User: The target is a tetratricopeptide repeat family protein from an uncultured Gammaproteobacteria bacterium.

Target sequence: MLKADKNNCRIAASLIGNFYLHGKYGVKKDVNETIYWHRKAFFENEDIDAGLDLAIFYKNLAIKNKDNALHKKSIEVYQKMPPSTIISLLLH

Starting minibinder: SPEEILNKLIKAFKKLKGKSIKALKKLLELVIEFAAYVQKFVVELYEDEEEDEEDEELEEEYFEILDELDDLILKIKDAIKKKKKKKAKKKKKQ

In silico complex, binder last:
């Protein structure tokens, strides 16, 4: 397998998730497909940008549906991102 | 107060906007940690069954802060993307 092919596969998951998020290229907006592909991009391919989009998407859906389980899923995504070691930025 | 912390994070982004990708990533990590913290507080309000009008007003305040944090996250993400594009373009010109 070539390195370029692996990078294209990683990018493809987040792109497909965005297609369903925005209803692009003939696909209809679909909550479950958006979640599936963004989760794949973040958890399998370490796509941090997809993880940010996923956490925001879960939060917005949680507010809309008044669903605490979705809030907890959003928090879980944030907590699985690399931890910050820069407390000094808070002091400025 | 959560609003004060939000304002400090917004100020930090304005100072770091022209700086390195590394500095922007570190700020993004901090904003993410704070967003998770605020959202945890919302979860705790919902799990407290003693609801009153003060809780509803506080909930609405936290939703506004979360929306502003989402906007800040997206702005930092976009700033990092733009810097990566500029660096890639510069290397190809060599």
């Amino acid at each position: 397998m070539l390195k370029a092919d692996k990078n294209n596969c990683r990018i493809a998951a987040s792109l497909i998730g965005n297609f369903y998020l925005h209803g692009k290229y003939g696909v209809k907006k679909d909550v479950n497909e958006t979640i599936y592909w963004h989760r794949k991009a973040f958890f399998e391919n370490e796509d941090i940008d997809a993880g940010l989009d996923l956490a925001i998407f879960y939060k917005n859906l949680a507010i809309k549906n008044k669903d605490n389980a979705l809030h907890k899923k959003s928090i879980e995504v944030y907590q699985k991102m690399p931890p910050s070691t820069i407390i000094s930025l808070l002091l400025h | 107060s959560p609003e004060e912390i939000l304002n400090k994070l917004i100020k930090a982004f304005k100072k770091l906007k022209g700086k390195s990708i590394k500095a922007l990533k570190k700020l993004l990590e901090l904003v993410i940690e704070f967003a998770a913290y605020v959202q945890k507080f919302v979860v705790e309000l919902y799990e407290d069954e003693e609801e009153d009008e003060e809780d509803e007003e506080l909930e609405e305040e936290y939703f506004e802060i979360l929306d502003e944090l989402d906007d800040l996250i997206l702005k930092i993400k976009d700033a990092i993307k733009k810097k990566k594009k500029k660096k890639a373009k510069k290397k190809k010109k060599q």

All structures and binding changes here are computed predictions, not laboratory measurements. What does p.Glu47Leu do to the binder?

Reply: Glu47 forms a salt bridge with target Lys72. The mutant is expected to be a weaker binder, so the starting sequence remains the working design. Leucine only grazes target Asn68, which probably cannot make up for the lost charge pair.

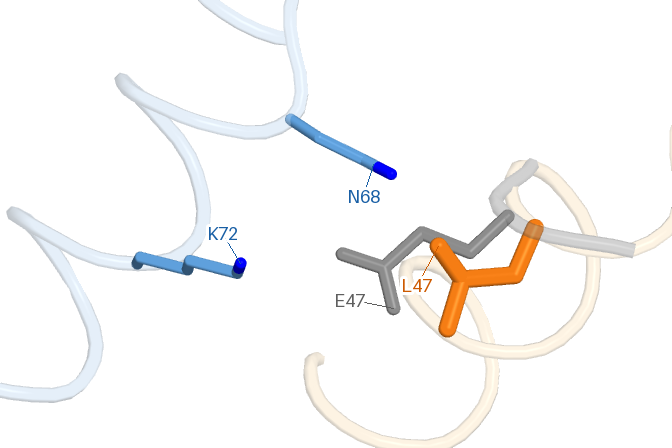
Binder p.Glu47Leu, with the old side chain gray, the new one orange, and target Asn68 and Lys72 blue. In every panel, a dashed line is a polar contact in that particular model; some don't hold up in repeat predictions, and the text doesn't count them.

User: What about p.Leu30Tyr?

Reply: Leu30 lightly brushes target Ser84 and Ile86. Predicted binding is about the same. Tyrosine makes no lasting target contact, suggesting that this position contributes little.

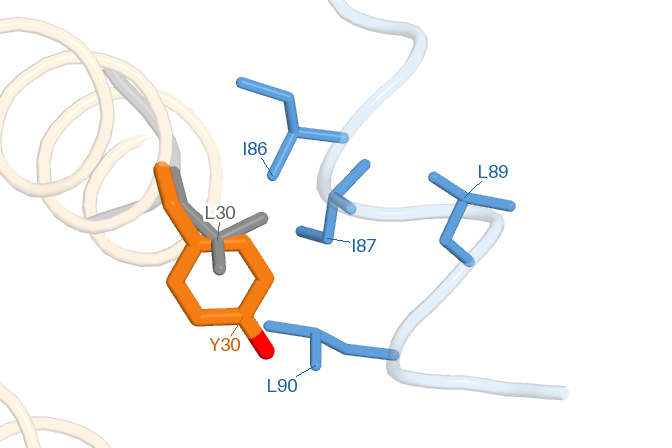
Binder p.Leu30Tyr with target Ile86, Ile87, Leu89 and Leu90.

User: And p.Ala35Ser?

Reply: Ala35, in the binder's second helix, rests against target Tyr78. This variant is expected to be a stronger binder and becomes the working design. Serine keeps that contact, while binder Ala36 gains one with target Ile75. No hydrogen bond from the new hydroxyl to the target appears, so a subtle shift in packing may be responsible.

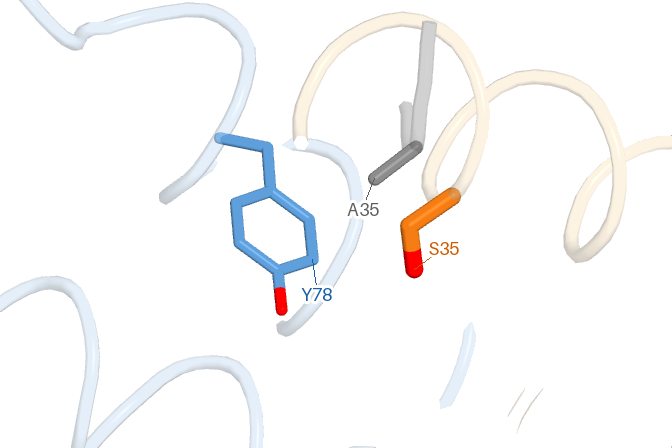
Binder p.Ala35Ser with target Tyr78.

User: How does p.Glu29Ser fare?

Reply: Glu29 lies against target Ser84. Expected binding is essentially unchanged. The shorter serine just reaches target Pro82 and Ser84, so glutamate's length and charge seem dispensable.

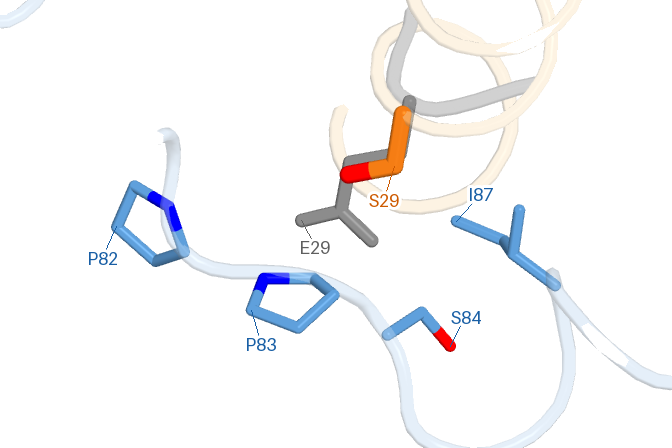
Binder p.Glu29Ser with target Pro82, Pro83, Ser84 and Ile87.

User: What about p.Glu29His at the same site?

Reply: This again replaces the glutamate touching target Ser84, and a comparable binder is expected. Histidine hydrogen-bonds to the target's Pro82 backbone and meets Pro83 and Ser84. The contacts do not explain why that brings no gain, and Glu29 stays.

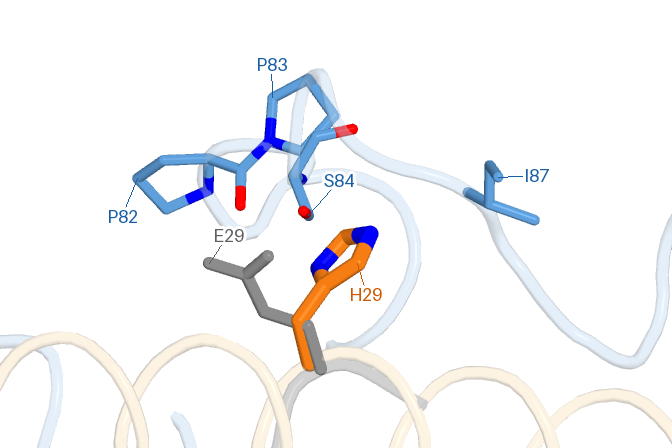
Binder p.Glu29His with target Pro82, Pro83, Ser84 and Ile87.

User: What happens in the trial of p.Lys40Asn/p.Tyr46Arg/p.Phe63Glu/p.Lys77Arg?

Reply: In the second helix, Lys40 touches target Ile75, and Tyr46 meets target Lys66, Asn68 and His71. In the third, Phe63 leans on target Ile63, while Lys77 touches target Asp49 and Leu52 and pairs with Asp53.

The combination is expected to be a stronger binder, and all four mutations enter the working design. Asn40 scarcely reaches Ile75. Arg46 hydrogen-bonds to Asn68 and His71, though its positive charge sits near Lys66. Glu63 keeps the Ile63 contact and forms a salt bridge with Lys66, as binder Glu59 now does. Arg77 retains the Asp53 bridge and hydrogen-bonds to Asp49's backbone. Binder Val43 loses contact with target Lys72. The added polar interactions plausibly help, but no single mutation can take the credit.

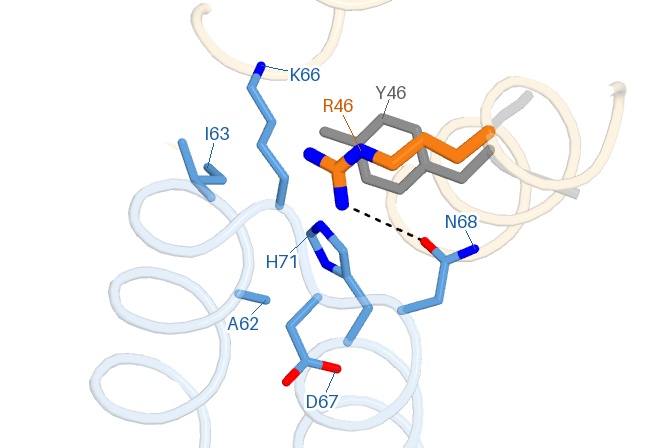
Binder p.Tyr46Arg with target residues including Lys66, Asn68 and His71.

User: And p.Glu29Ser/p.Ile32Met/p.Val43Ile/p.Glu47Asp?

Reply: Glu29 now skims target Pro83 and Ser84, and Ile32 sits against target Tyr78 and Met81. Val43 touches target Asn68 and His71, with a backbone hydrogen bond to the former, and Glu47 pairs with target Lys72.

Predicted binding stays level, so none is kept. Ser29 remains peripheral, Met32 adds target Leu52, and Ile43 reaches Lys72 but loses the hydrogen bond. Asp47 trades the salt bridge for a hydrogen bond to Asn68, and binder Arg77 loses its bond to the target's Asp49 backbone. Gains and losses may cancel.

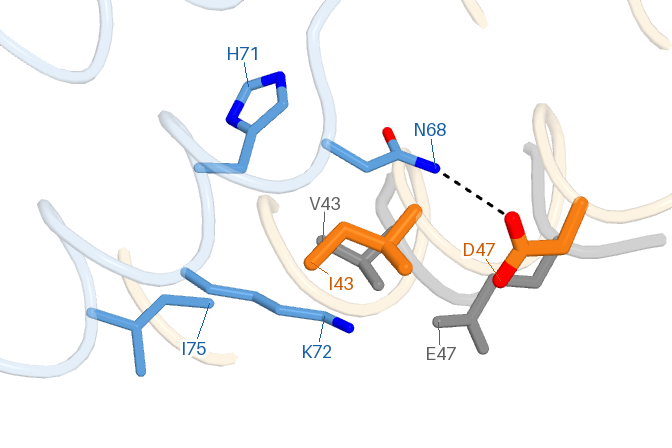
Binder p.Val43Ile/p.Glu47Asp with target Asn68, His71, Lys72 and Ile75.

User: What does p.Ala36Ile do?

Reply: Ala36 nestles against target Ile75 and Tyr78. The mutant is expected to bind about as well. Isoleucine touches the same pair, but binder Ile32 loses target Met81 and binder Arg77 loses its backbone partner at target Asp49. The extra bulk seems to fit without adding anything.

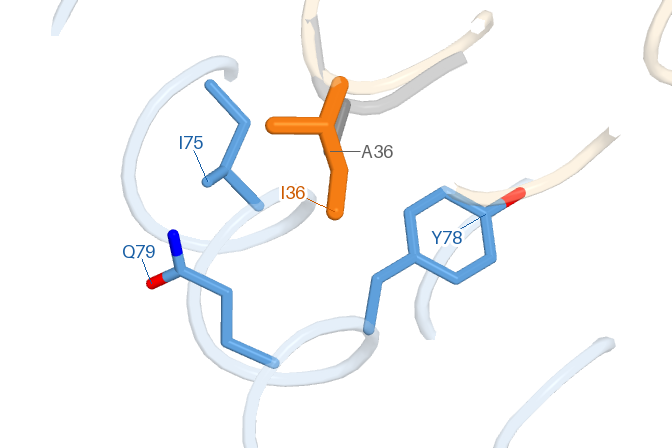
Binder p.Ala36Ile with target Ile75, Tyr78 and Gln79.

User: How about p.Glu29Gln?

Reply: Glu29 has only glancing contact with target Pro83 and Ser84. No real change in binding is predicted. Glutamine brushes those and target Pro82 and Ile87, probably too lightly to matter.

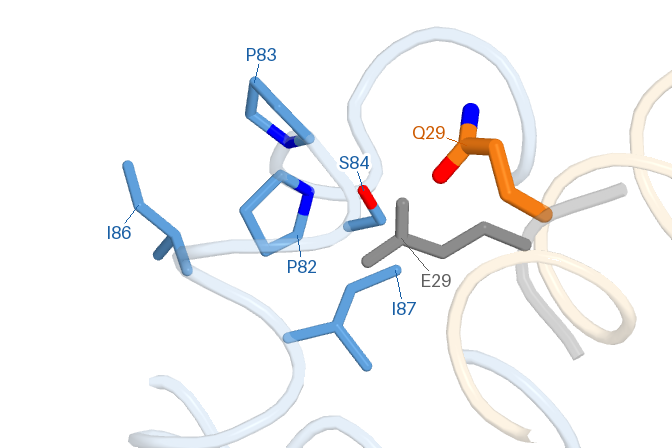
Binder p.Glu29Gln with target residues including Pro82, Pro83, Ser84 and Ile87.

User: And p.Arg46Trp?

Reply: Arg46 lies against target Lys66 and hydrogen-bonds to target Asn68 and His71. A similar binder is expected. Tryptophan touches Lys66 and Asn68 without those bonds, and binder Val43 regains target Lys72. Relief of charge repulsion may offset the lost bonds.

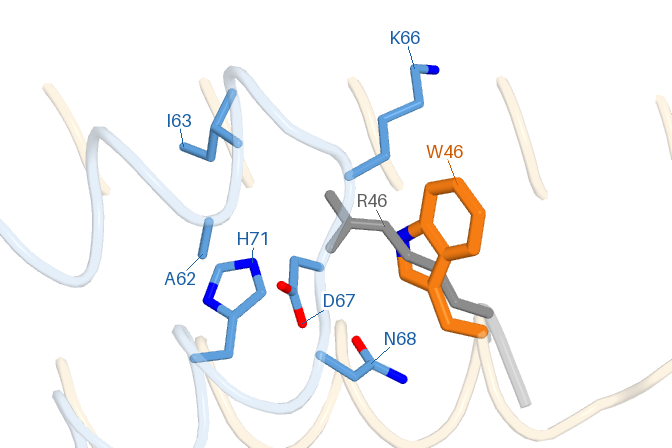
Binder p.Arg46Trp with target residues including Lys66, Asn68 and His71.

User: What comes of p.Leu30Tyr/p.Val42Thr/p.Glu63Phe/p.Asp70Leu?

Reply: Leu30 has no stable partner, and Val42 touches target His71. Glu63 contacts target Ile63 and pairs with Lys66, while Asp70 contacts target Ile56 and pairs with Lys59.

This variant is expected to be a far weaker binder and is dropped. It cannot be placed reliably on the target, so its contacts are unknown. Since Tyr30 and Phe63 are tolerated in earlier designs, suspicion falls on removing Asp70's charge, perhaps compounded by losing Glu63's, or on making position 42 polar. The trial cannot separate these.

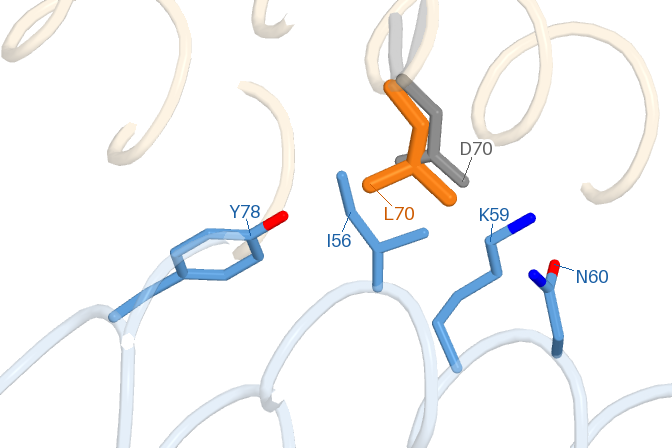
Binder p.Asp70Leu laid onto the working design's pose, with target Ile56, Lys59, Asn60 and Tyr78.

User: What about p.Leu30Tyr alone in this working design?

Reply: Leu30 makes no consistent target contact, and predicted binding holds steady. Tyrosine finds no partner either, so it is unlikely to explain the preceding drop by itself.

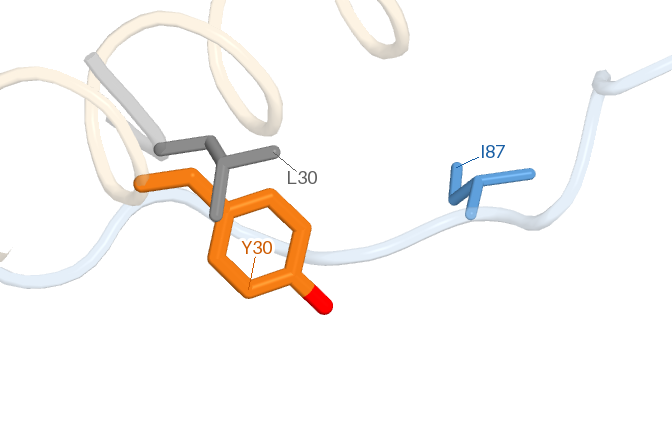
Binder p.Leu30Tyr with target Ile87.

User: And p.Ile32Val?

Reply: Ile32 contacts target Tyr78 and Met81. The result is expected to be an equivalent binder. Valine, one carbon smaller, loses Met81 but keeps Tyr78, which may be sufficient.

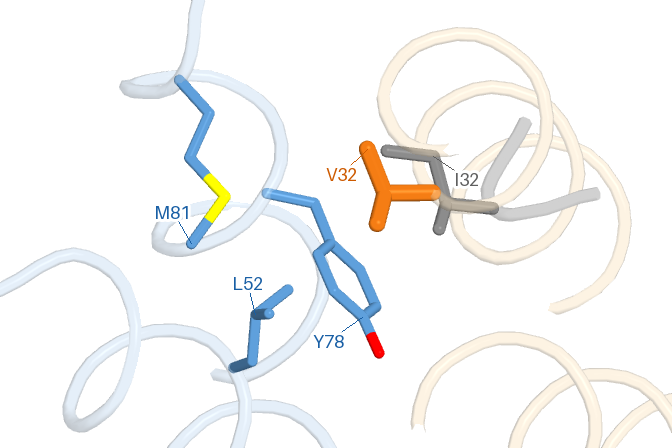
Binder p.Ile32Val with target Leu52, Tyr78 and Met81.

User: What does the reversion p.Arg46Tyr do?

Reply: Arg46 hydrogen-bonds to target Asn68 and His71, close to Lys66. Binding is predicted to be much the same. Tyrosine rests against all three, suggesting that the earlier four-mutation gain does not depend on arginine here.

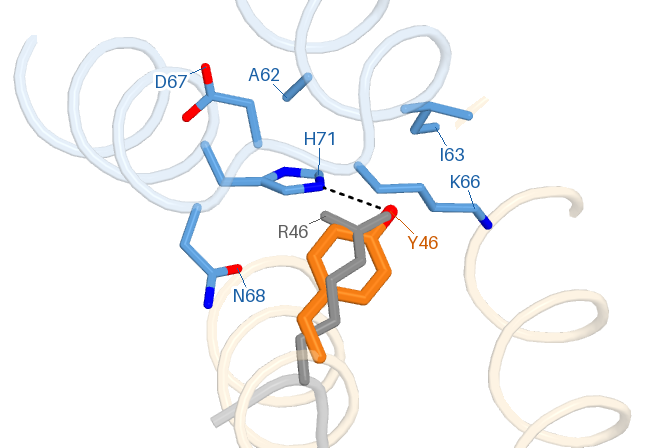
Binder p.Arg46Tyr with target residues including Lys66, Asn68 and His71.

User: How does p.Glu29Gln/p.Glu63Tyr/p.Asp67Ala/p.Asp70Glu fare?

Reply: Glu29 grazes target Pro83 and Ser84, and Glu63 engages target Ile63 and Lys66. Asp67 and Asp70 both form salt bridges with target Lys59, and Asp70 also touches target Ile56.

Neither a stronger nor a weaker binder is expected, so the working design stands. Gln29 settles against target Pro83 and Ile87, Tyr63 keeps only Ile63, and Ala67 loses contact. Glu70 preserves both of aspartate's interactions and adds a hydrogen bond to target Asn60, while binder Arg46's charge is no longer near Lys66. One acid facing Lys59 may therefore be enough.

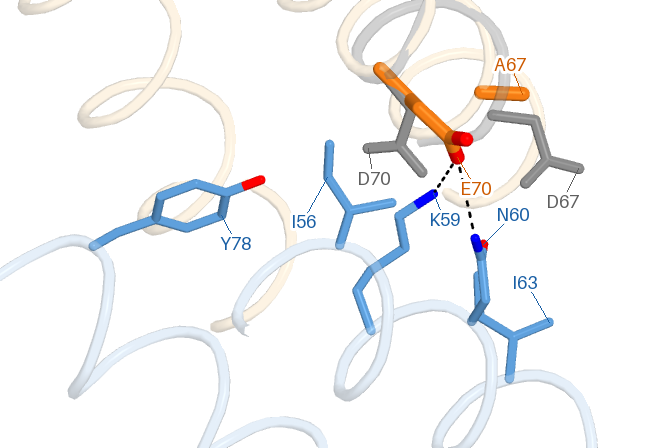
Binder p.Asp67Ala/p.Asp70Glu with target residues including Ile56, Lys59 and Asn60.

User: And the reversion p.Arg77Lys?

Reply: Arg77 bonds to the target's Asp49 backbone and pairs with its Asp53. Expected binding hardly moves. Lysine keeps the salt bridge and lies along target Asp49 and Leu52, so either positive side chain appears to serve.

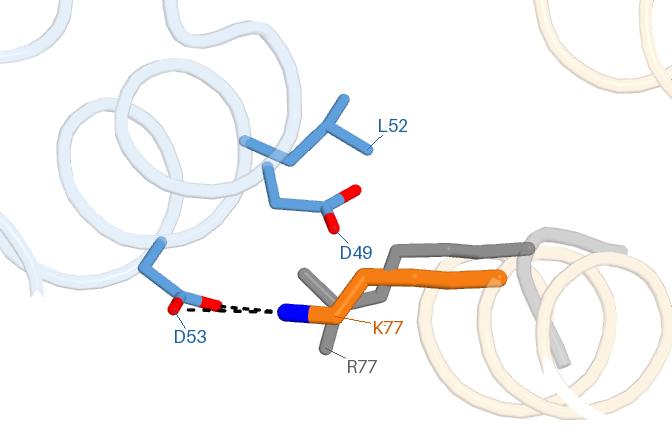
Binder p.Arg77Lys with target Asp49, Leu52 and Asp53.

User: What about p.Arg46Leu?

Reply: Arg46 contacts target Lys66, Asn68 and His71. This mutant is expected to be a comparable binder. Leucine retains only Asn68, which suggests the other contacts bring little net benefit.

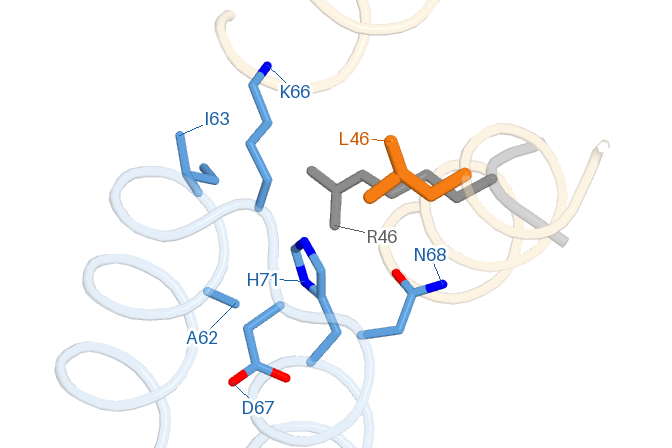
Binder p.Arg46Leu with target residues including Lys66, Asn68 and His71.

User: And p.Lys25Val?

Reply: Lys25, in the second helix, has no persistent target contact. The variant is expected to be a stronger binder and becomes the working design. Valine tucks against target Ser84, Ile87 and Ser88. Binder Ile80 now touches target Leu91, and binder Lys84 hydrogen-bonds to that residue's backbone, though binder Arg77 loses its bond to the target's Asp49 backbone. A compact nonpolar side chain probably lets the target's C-terminal segment settle against both helices.

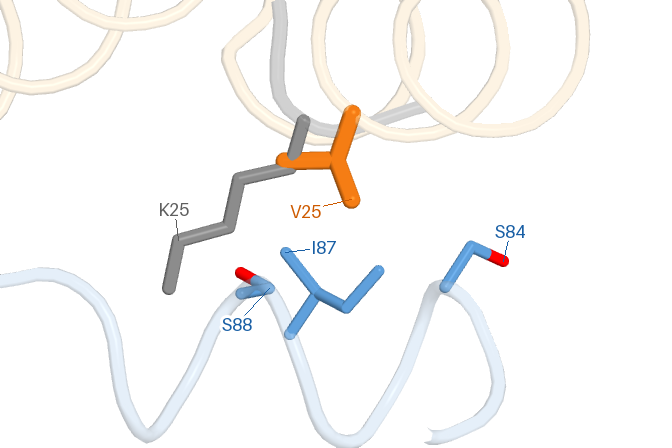
Binder p.Lys25Val with target Ser84, Ile87 and Ser88.

User: Which design is best overall, and what does this target want?

Reply: The best carries p.Lys25Val/p.Ala35Ser/p.Lys40Asn/p.Tyr46Arg/p.Phe63Glu/p.Lys77Arg. It is expected to be a far stronger binder than the start, with a confidently modelled interface.

Final sequence: SPEEILNKLIKAFKKLKGKSIKALVKLLELVIEFSAYVQNFVVELREDEEEDEEDEELEEEYEEILDELDDLILKIRDAIKKKKKKKAKKKKKQ

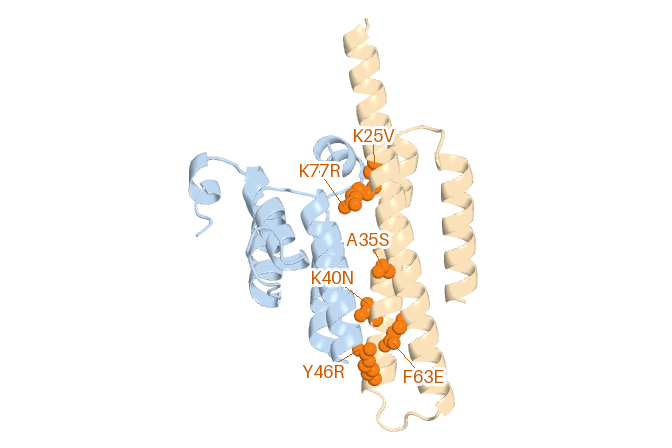
The final complex, with the target pale blue, the binder pale orange and the mutated side chains as orange spheres.

The predictions favor two helices combining close packing with complementary charges. On the second helix, they favor a compact nonpolar residue at 25 for target Ile87 and its neighbors, and serine at 35 beside target Tyr78, flanked by nonpolar residues at 32 and 36. Binder Gln39, Val42 and Val43 surround target His71, and binder Ile73 and Leu74 cover target Leu52 and Ile56, though none is tested alone.

For charge, they favor glutamate at 47 for target Lys72, an acid at 70 for target Lys59, and lysine or arginine at 77 for target Asp53. Acids at 59 and 63 complement target Lys66, although the one at 63 appears replaceable. Binder positions 29, 30 and 46 accept varied side chains without predicted gain. The predictions argue against trading Glu47's salt bridge for leucine, and against making 63 and 70 both hydrophobic while placing threonine at 42.